The target is a DUF1842 domain-containing protein from Mycobacterium sp.: MNPETPGLHPHYTLICDDVRLELGNRFSLIGVFQNIVTAQLPISLVKLAAVTYWHGQGTGAAQVRVVSPDRTEVIVISEPTTIDLPAGGFTHNVVLFVNVALQREGTYWVQTLLDSKVVGEVPFSVVLQQPESA

The starting antibody Fv, with heavy (HC) and light (LC) chains each numbered sequentially, is: VH: QVQLVQSGAELKKPGSSVKVSCKASGYTFTNSAMNWVKQAPGQGLEWIGRIKVRYDETHYNQDFKDKATLTVDKSTNTAYMELSSLRSEDTAVYYCARFTLDEGIDWGQGTLVTVSS VL: DIQMTQSPSTLSASVGDRVTITCKASENIYAFVSWYQQKPGKAPKLLIYGADDLKTGVPSRFSGSGSGTDFTLTISSLQPDDFATYYCGQELSKKSTFGQGTKVEVK

The predicted pose of the binder on its target:
């Protein structure tokens, strides 16, 4: 059993269409969502953002990936970002993906990785719904 | 606990076919892919192909696309590999192996297929 | 396809030795590598996944390290049960690929 690294913990992840940097080192989360209803597949998301709040102490390499509903395919994965926090530290980590191709309906998983190990995940659904002809 | 139980050893004549089964338990069968791997006597591991169980979707090593056919039966949680037109070079132990991104590969016990005149 | 190259192909060692096996990927796979142990007549057994995470029940003398393209399996003090062939495999691509194997045998 690997010794547990003291203390980098993802508190939450929100998924959204975009993130905009605002004055004063703030940011706005634009279009927070949990499901996508579409008339046809495949679709490509112009942007997909994941915003993770980290707290704790330590250093690690964080990544975010989007995983297929059957958990066998990586749709997109970010380059590693170093999270380095002093005691009692916290920060947001923002990942923006562009042109995310989604082939299938079902529940996708936005996974947070620390040193290549899954430490959290949030779902979103893709639902294929044909338009009514009336 | 993940378990993959394969069918028993087969002795076959050249030109015939064989269907090896792999019964899965201890996990959600449709949230995985089933790989098949060949190991010829004294040799390393050679990937044959994979079936994504939920979609019944196969991907083959080019060297095996005319040799192997992968299927699943979701009602019995069982994966199958059929080898056609058997030749002496097909003598090997064949493994099924469950794959997910999060957990790596879990292996079945192997099925020896012997092709002999 | 991502190619995995192991070294050495064969390693002679004695009980108590520290054994190191390396695996090189043809492109960046971050830490998405697994290590397997295979004894004659048996299926491969997962030892390590995610480069350094031990599978439940695997003795602590096994450890893994590395990221990117270069990975290492270490046995800190070789035991009689550890004479076997070891394989690395990558978990990132749509196709599973394996190293050619490293046979650890009695010196």

All structures and effects described here come from computation, and none from experiment.

## Variant 1: HC L101V

HC L101V, in CDR-H3, is predicted to be advantageous. Leucine sits among target V67, R71, T72, E73 and V74, with a backbone hydrogen bond to R71, and valine keeps all of these contacts. Elsewhere, HC K52 settles against target E73 and HC R54 leaves target P69. The shorter, β-branched side chain may fit the site more comfortably. This variant becomes the parent, the design on which further swaps are made.

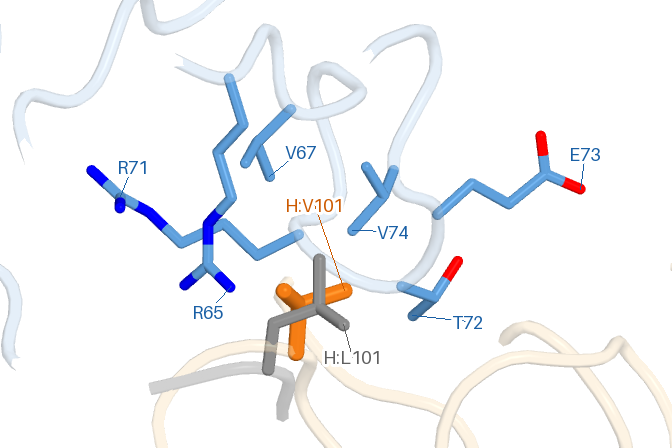
HC L101V, with the old side chain in gray, the new one in orange, and target R65, V67 and R71 to V74 in blue. Throughout, dashed lines are the polar contacts of just the one model drawn; the discussion ignores those that don't recur across predictions.

## Variant 2: HC Y55D

With HC Y55D in CDR-H2, the antibody is predicted to bind worse. Tyrosine lies against target D70 and R104, whereas aspartate offers only a salt bridge to R104. That bridge probably cannot repay the loss of the ring, especially with acidic D70 nearby. The parent keeps tyrosine.

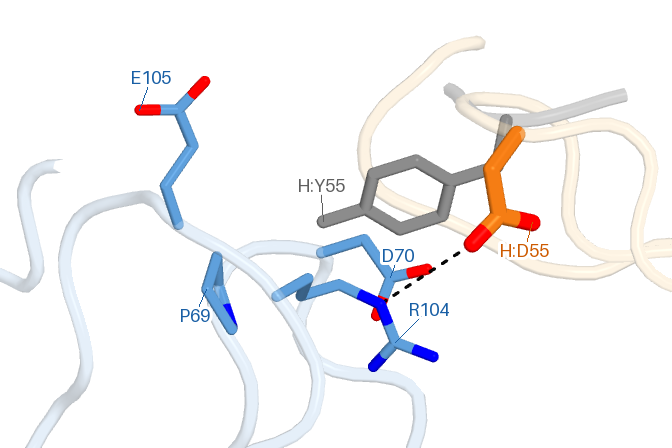
HC Y55D beside target P69, D70, R104 and E105.

## Variant 3: LC A31G/K94R

The double swap LC A31G/K94R is superior by the score. In CDR-L1, alanine only grazes target S116, while glycine hydrogen bonds to it through the backbone. In CDR-L3, arginine keeps the salt bridge to target E73 and adds close packing. LC Y30 also gains contact with target P80, and the HC V101 backbone bonds to target R65. This variant alone cannot divide the credit, and both swaps pass into the parent.

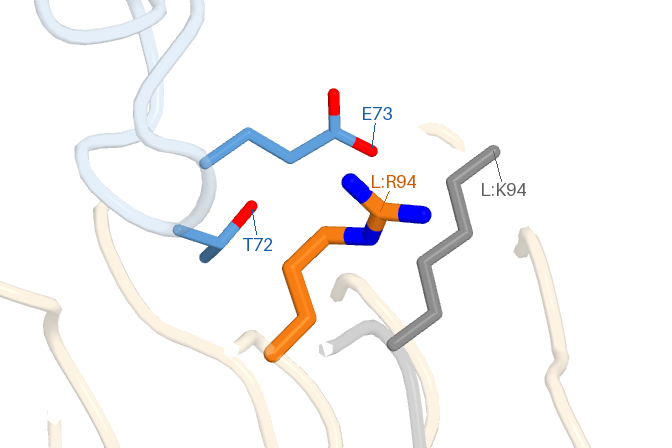
LC K94R with target T72 and E73.

## Variant 4: HC K52R

HC K52R, in CDR-H2, is predicted to bind better. Lysine forms a salt bridge with target E73 but lies near the positive charge of target R104. Arginine retains E73, adds a salt bridge to D70 and a hydrogen bond to T72, and sheds the like-charge encounter. Its broad guanidinium group seems well suited to engaging several residues of this acidic loop at once. The swap is carried forward.

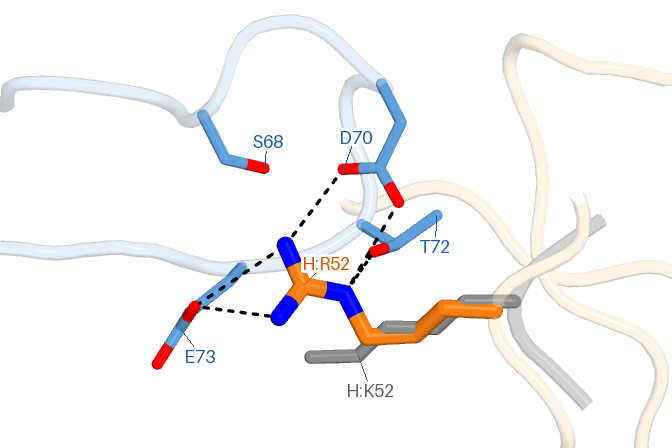
HC K52R among target S68, D70, T72 and E73.

## Variant 5: HC V101L

Restoring leucine through HC V101L is predicted to be damaging. It touches the same target residues as valine around V67 and R71 to V74, but the backbone hydrogen bond to target R65 disappears. Comparisons in both directions now favor valine, perhaps because its smaller size lets the loop seat better, and it stays.

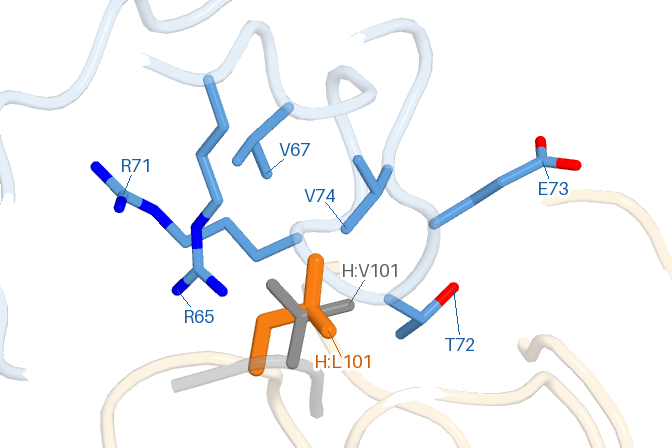
HC V101L with target R65, V67 and R71 to V74.

## Variant 6: HC S32Y

By the score, HC S32Y in CDR-H1 is far inferior to the parent. Tyrosine reaches target R71, but the backbone-to-backbone hydrogen bond between serine and target D70 is lost. HC R54 also comes away from target P69 and D70, while HC R52 loses its packing against E73 and approaches the like charge of R104. The bulky ring likely disturbs how both heavy-chain loops meet the target. Serine is retained.

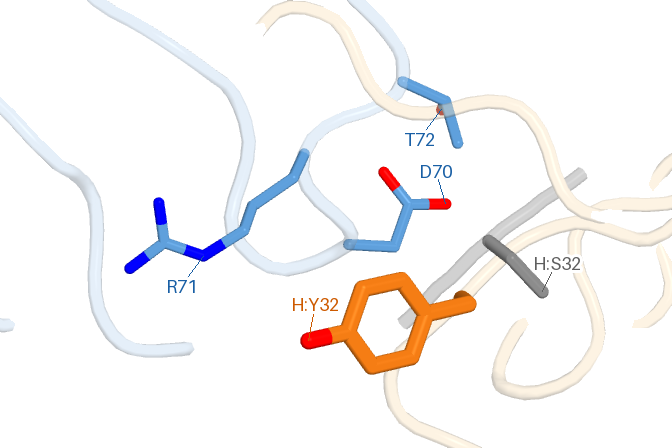
HC S32Y next to target D70, R71 and T72.

## Variant 7: LC R94K

The reversal LC R94K is predicted to be tolerated, with essentially no change. Lysine lies against target E73 and supplies the same salt bridge as arginine. This suggests that LC A31G provided most of the gain from the earlier double swap, although the parent has since acquired HC R52. Arginine remains.

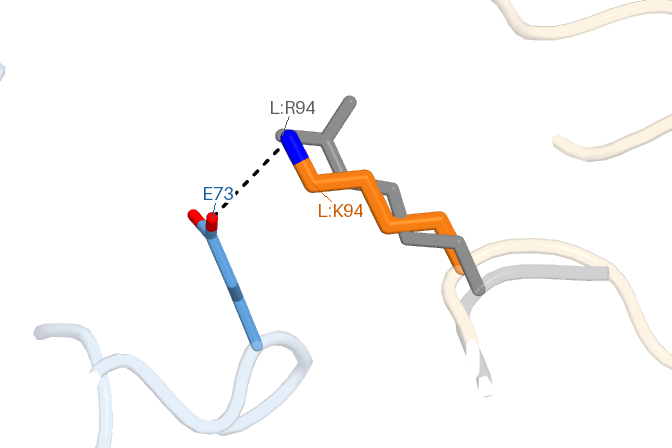
LC R94K and target E73.

## Variant 8: LC F32M

LC F32M, in CDR-L1, is predicted to bind worse. Phenylalanine covers target I77, L113 and S116, and methionine trades these for V74. LC Y30 picks up target I77 but loses P80, and the backbone hydrogen bonds from LC G31 to target S116 and from HC V101 to target R65 both vanish. A rigid ring on this largely hydrophobic patch may hold the surrounding loops in place. The swap is dropped.

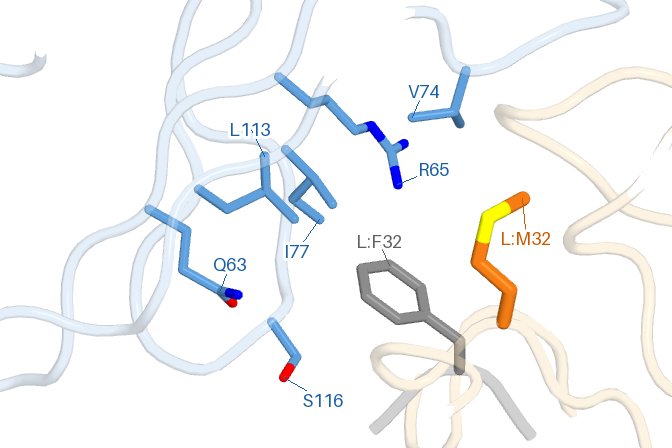
LC F32M with target Q63, R65, V74, I77, L113 and S116.

## Variant 9: LC R94Y

LC R94Y is level with the parent by the score. Tyrosine gives up the salt bridge to target E73 and hardly reaches that residue. HC R50, however, now pairs with E73 and hydrogen bonds to the target T72 backbone, which may compensate even though acidic HC E57 also ends up near E73. The parent is unchanged.

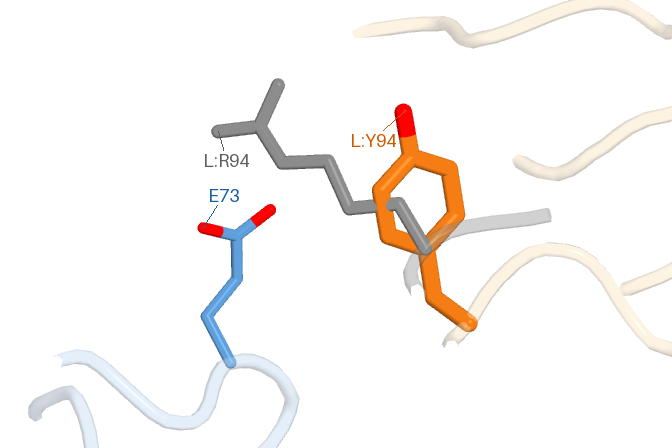
LC R94Y beside target E73.

## Variant 10: HC T100A/LC D53T

Together, HC T100A/LC D53T are predicted to be neutral. Either residue at HC 100, in CDR-H3, only brushes target R71, and threonine in CDR-L2 loses most of aspartate's contact with target K117. HC R50 gains a salt bridge to target E73, while HC V101 loses its bond to target R65. Small gains and losses may cancel, and neither swap is kept.

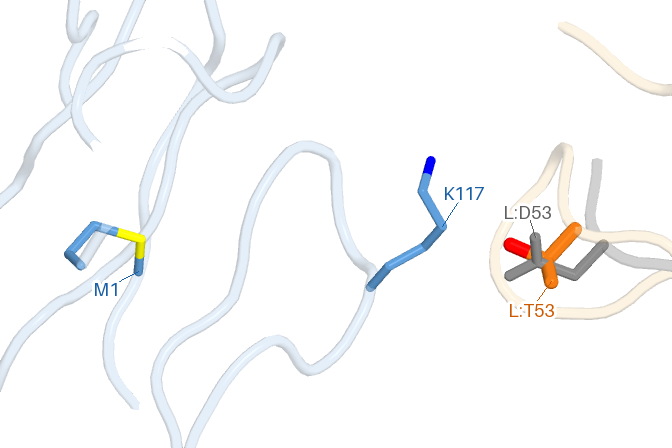
LC D53T with target M1 and K117.

## Variant 11: LC R94T

Predicted binding is about the same with LC R94T. Threonine loses the salt bridge to target E73 and makes no lasting contact of its own, and no replacement appears elsewhere. The bridge therefore looks dispensable, possibly because HC R52 already engages E73. The parent keeps arginine.

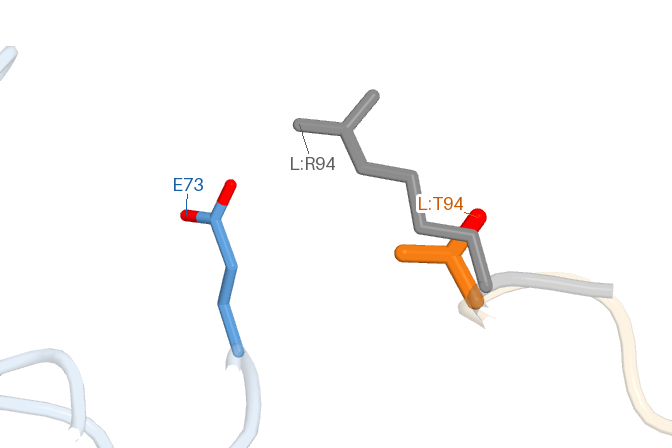
LC R94T shown with target E73.

## Variant 12: HC I105L

HC I105L, in CDR-H3, is predicted to be advantageous. Neither side chain makes a persistent contact with the target, and the only other change is that HC R54 leaves target P69. The contacts do not explain the gain, though an indirect effect on loop shape is possible. Leucine joins the parent.

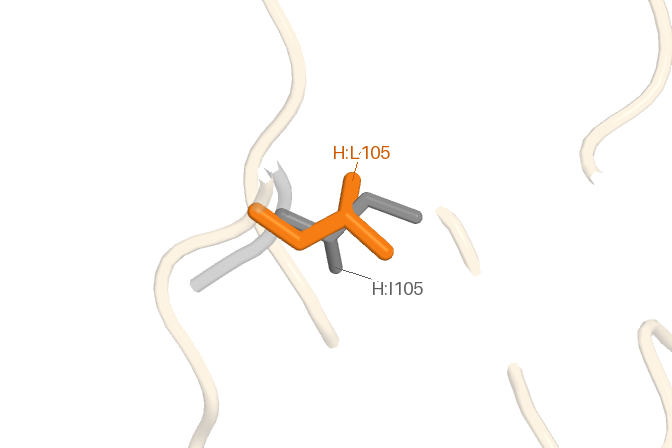
HC I105L, with no target residue near enough to be drawn.

## Variant 13: HC F99Y

Adding a hydroxyl in CDR-H3 through HC F99Y is predicted to be tolerated, without benefit. Both rings rest against target T72, and the hydroxyl finds no partner on the target. The shared ring appears to be the useful part, and phenylalanine stays.

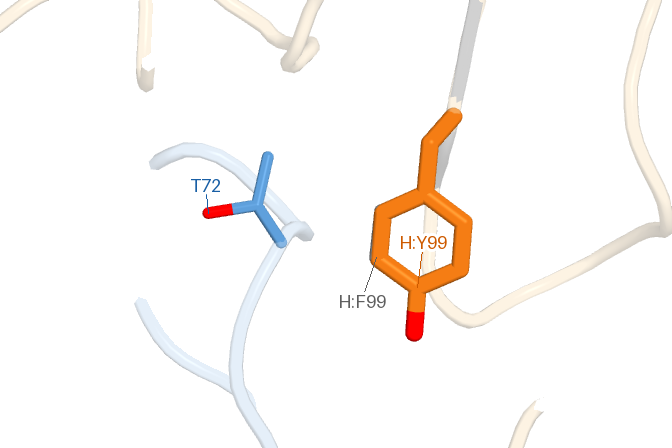
HC F99Y next to target T72.

## Variant 14: LC D53Y

LC D53Y is neither superior nor inferior by the score. Tyrosine preserves the contact with target K117, reaches N2 and hydrogen bonds to the L114 backbone, while HC T100 loses its packing against target R71. Added contacts need not improve a design, and this position seems to contribute little. The swap is not adopted.

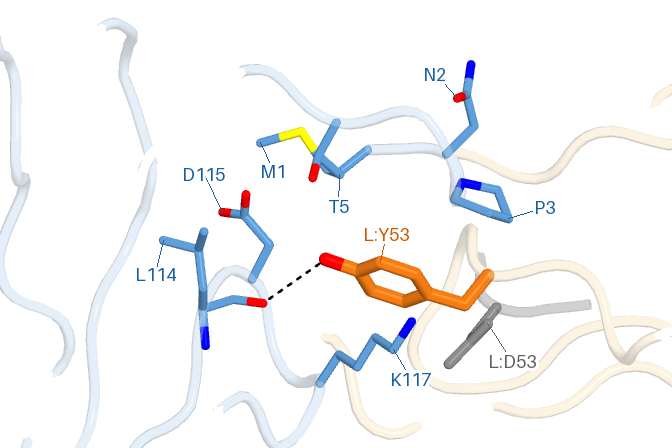
LC D53Y with target residues including N2, L114, D115 and K117.

## Variant 15: LC G31L

LC G31L is predicted to be damaging. Leucine touches target S116 with its side chain, but glycine's backbone hydrogen bond to S116 is lost, as is the contact between LC F32 and that serine. Alanine also lacks this bond, so a side chain here may prevent the close approach or backbone shape it requires. Glycine is kept.

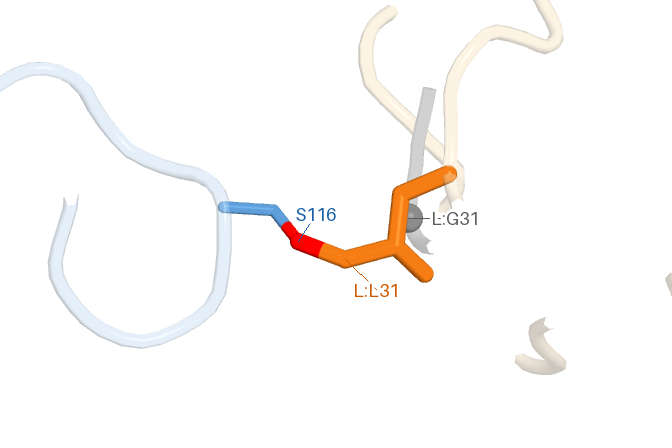
LC G31L beside target S116.

## The resulting design

The best design carries HC K52R/L101V/I105L and LC A31G/K94R. It is predicted to bind far better than the starting antibody, and its interface is modelled with confidence.

Its sequence is: VH: QVQLVQSGAELKKPGSSVKVSCKASGYTFTNSAMNWVKQAPGQGLEWIGRIRVRYDETHYNQDFKDKATLTVDKSTNTAYMELSSLRSEDTAVYYCARFTVDEGLDWGQGTLVTVSS VL: DIQMTQSPSTLSASVGDRVTITCKASENIYGFVSWYQQKPGKAPKLLIYGADDLKTGVPSRFSGSGSGTDFTLTISSLQPDDFATYYCGQELSRKSTFGQGTKVEVK

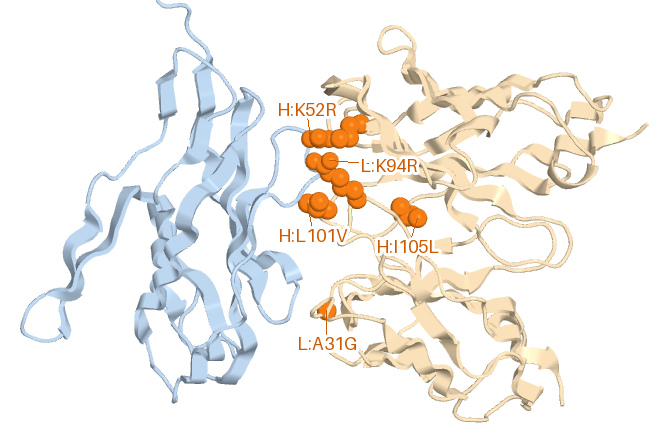
The whole final complex, with the target in pale blue, the binder in pale orange and the side chains that differ from the start as orange spheres.

## What the target wants from a binder

The predictions favor a heavy chain fitted closely to the target loop from D70 to V74. Arginine at HC 52 spans target D70, T72 and E73, and compact valine is preferred to leucine at HC 101. Tyrosine at HC 55 serves better against target D70 and R104 than aspartate does, while either phenylalanine or tyrosine at HC 99 covers target T72. HC D102 forms salt bridges with target R65 and R71, and HC E57 with target R104, though neither binder position is tested by a swap.

On the light chain, the predictions favor glycine at LC 31, with its backbone bonded to target S116, and phenylalanine at LC 32 over target I77 and L113. LC 53 and LC 94 accept quite different side chains with little effect. Away from direct contact, leucine is preferred to isoleucine at HC 105.

The changes to avoid are added bulk where the binder's backbone meets the target, above all at HC 32 but also at LC 31 and HC 101, and loss of the aromatic rings at HC 55 and LC 32.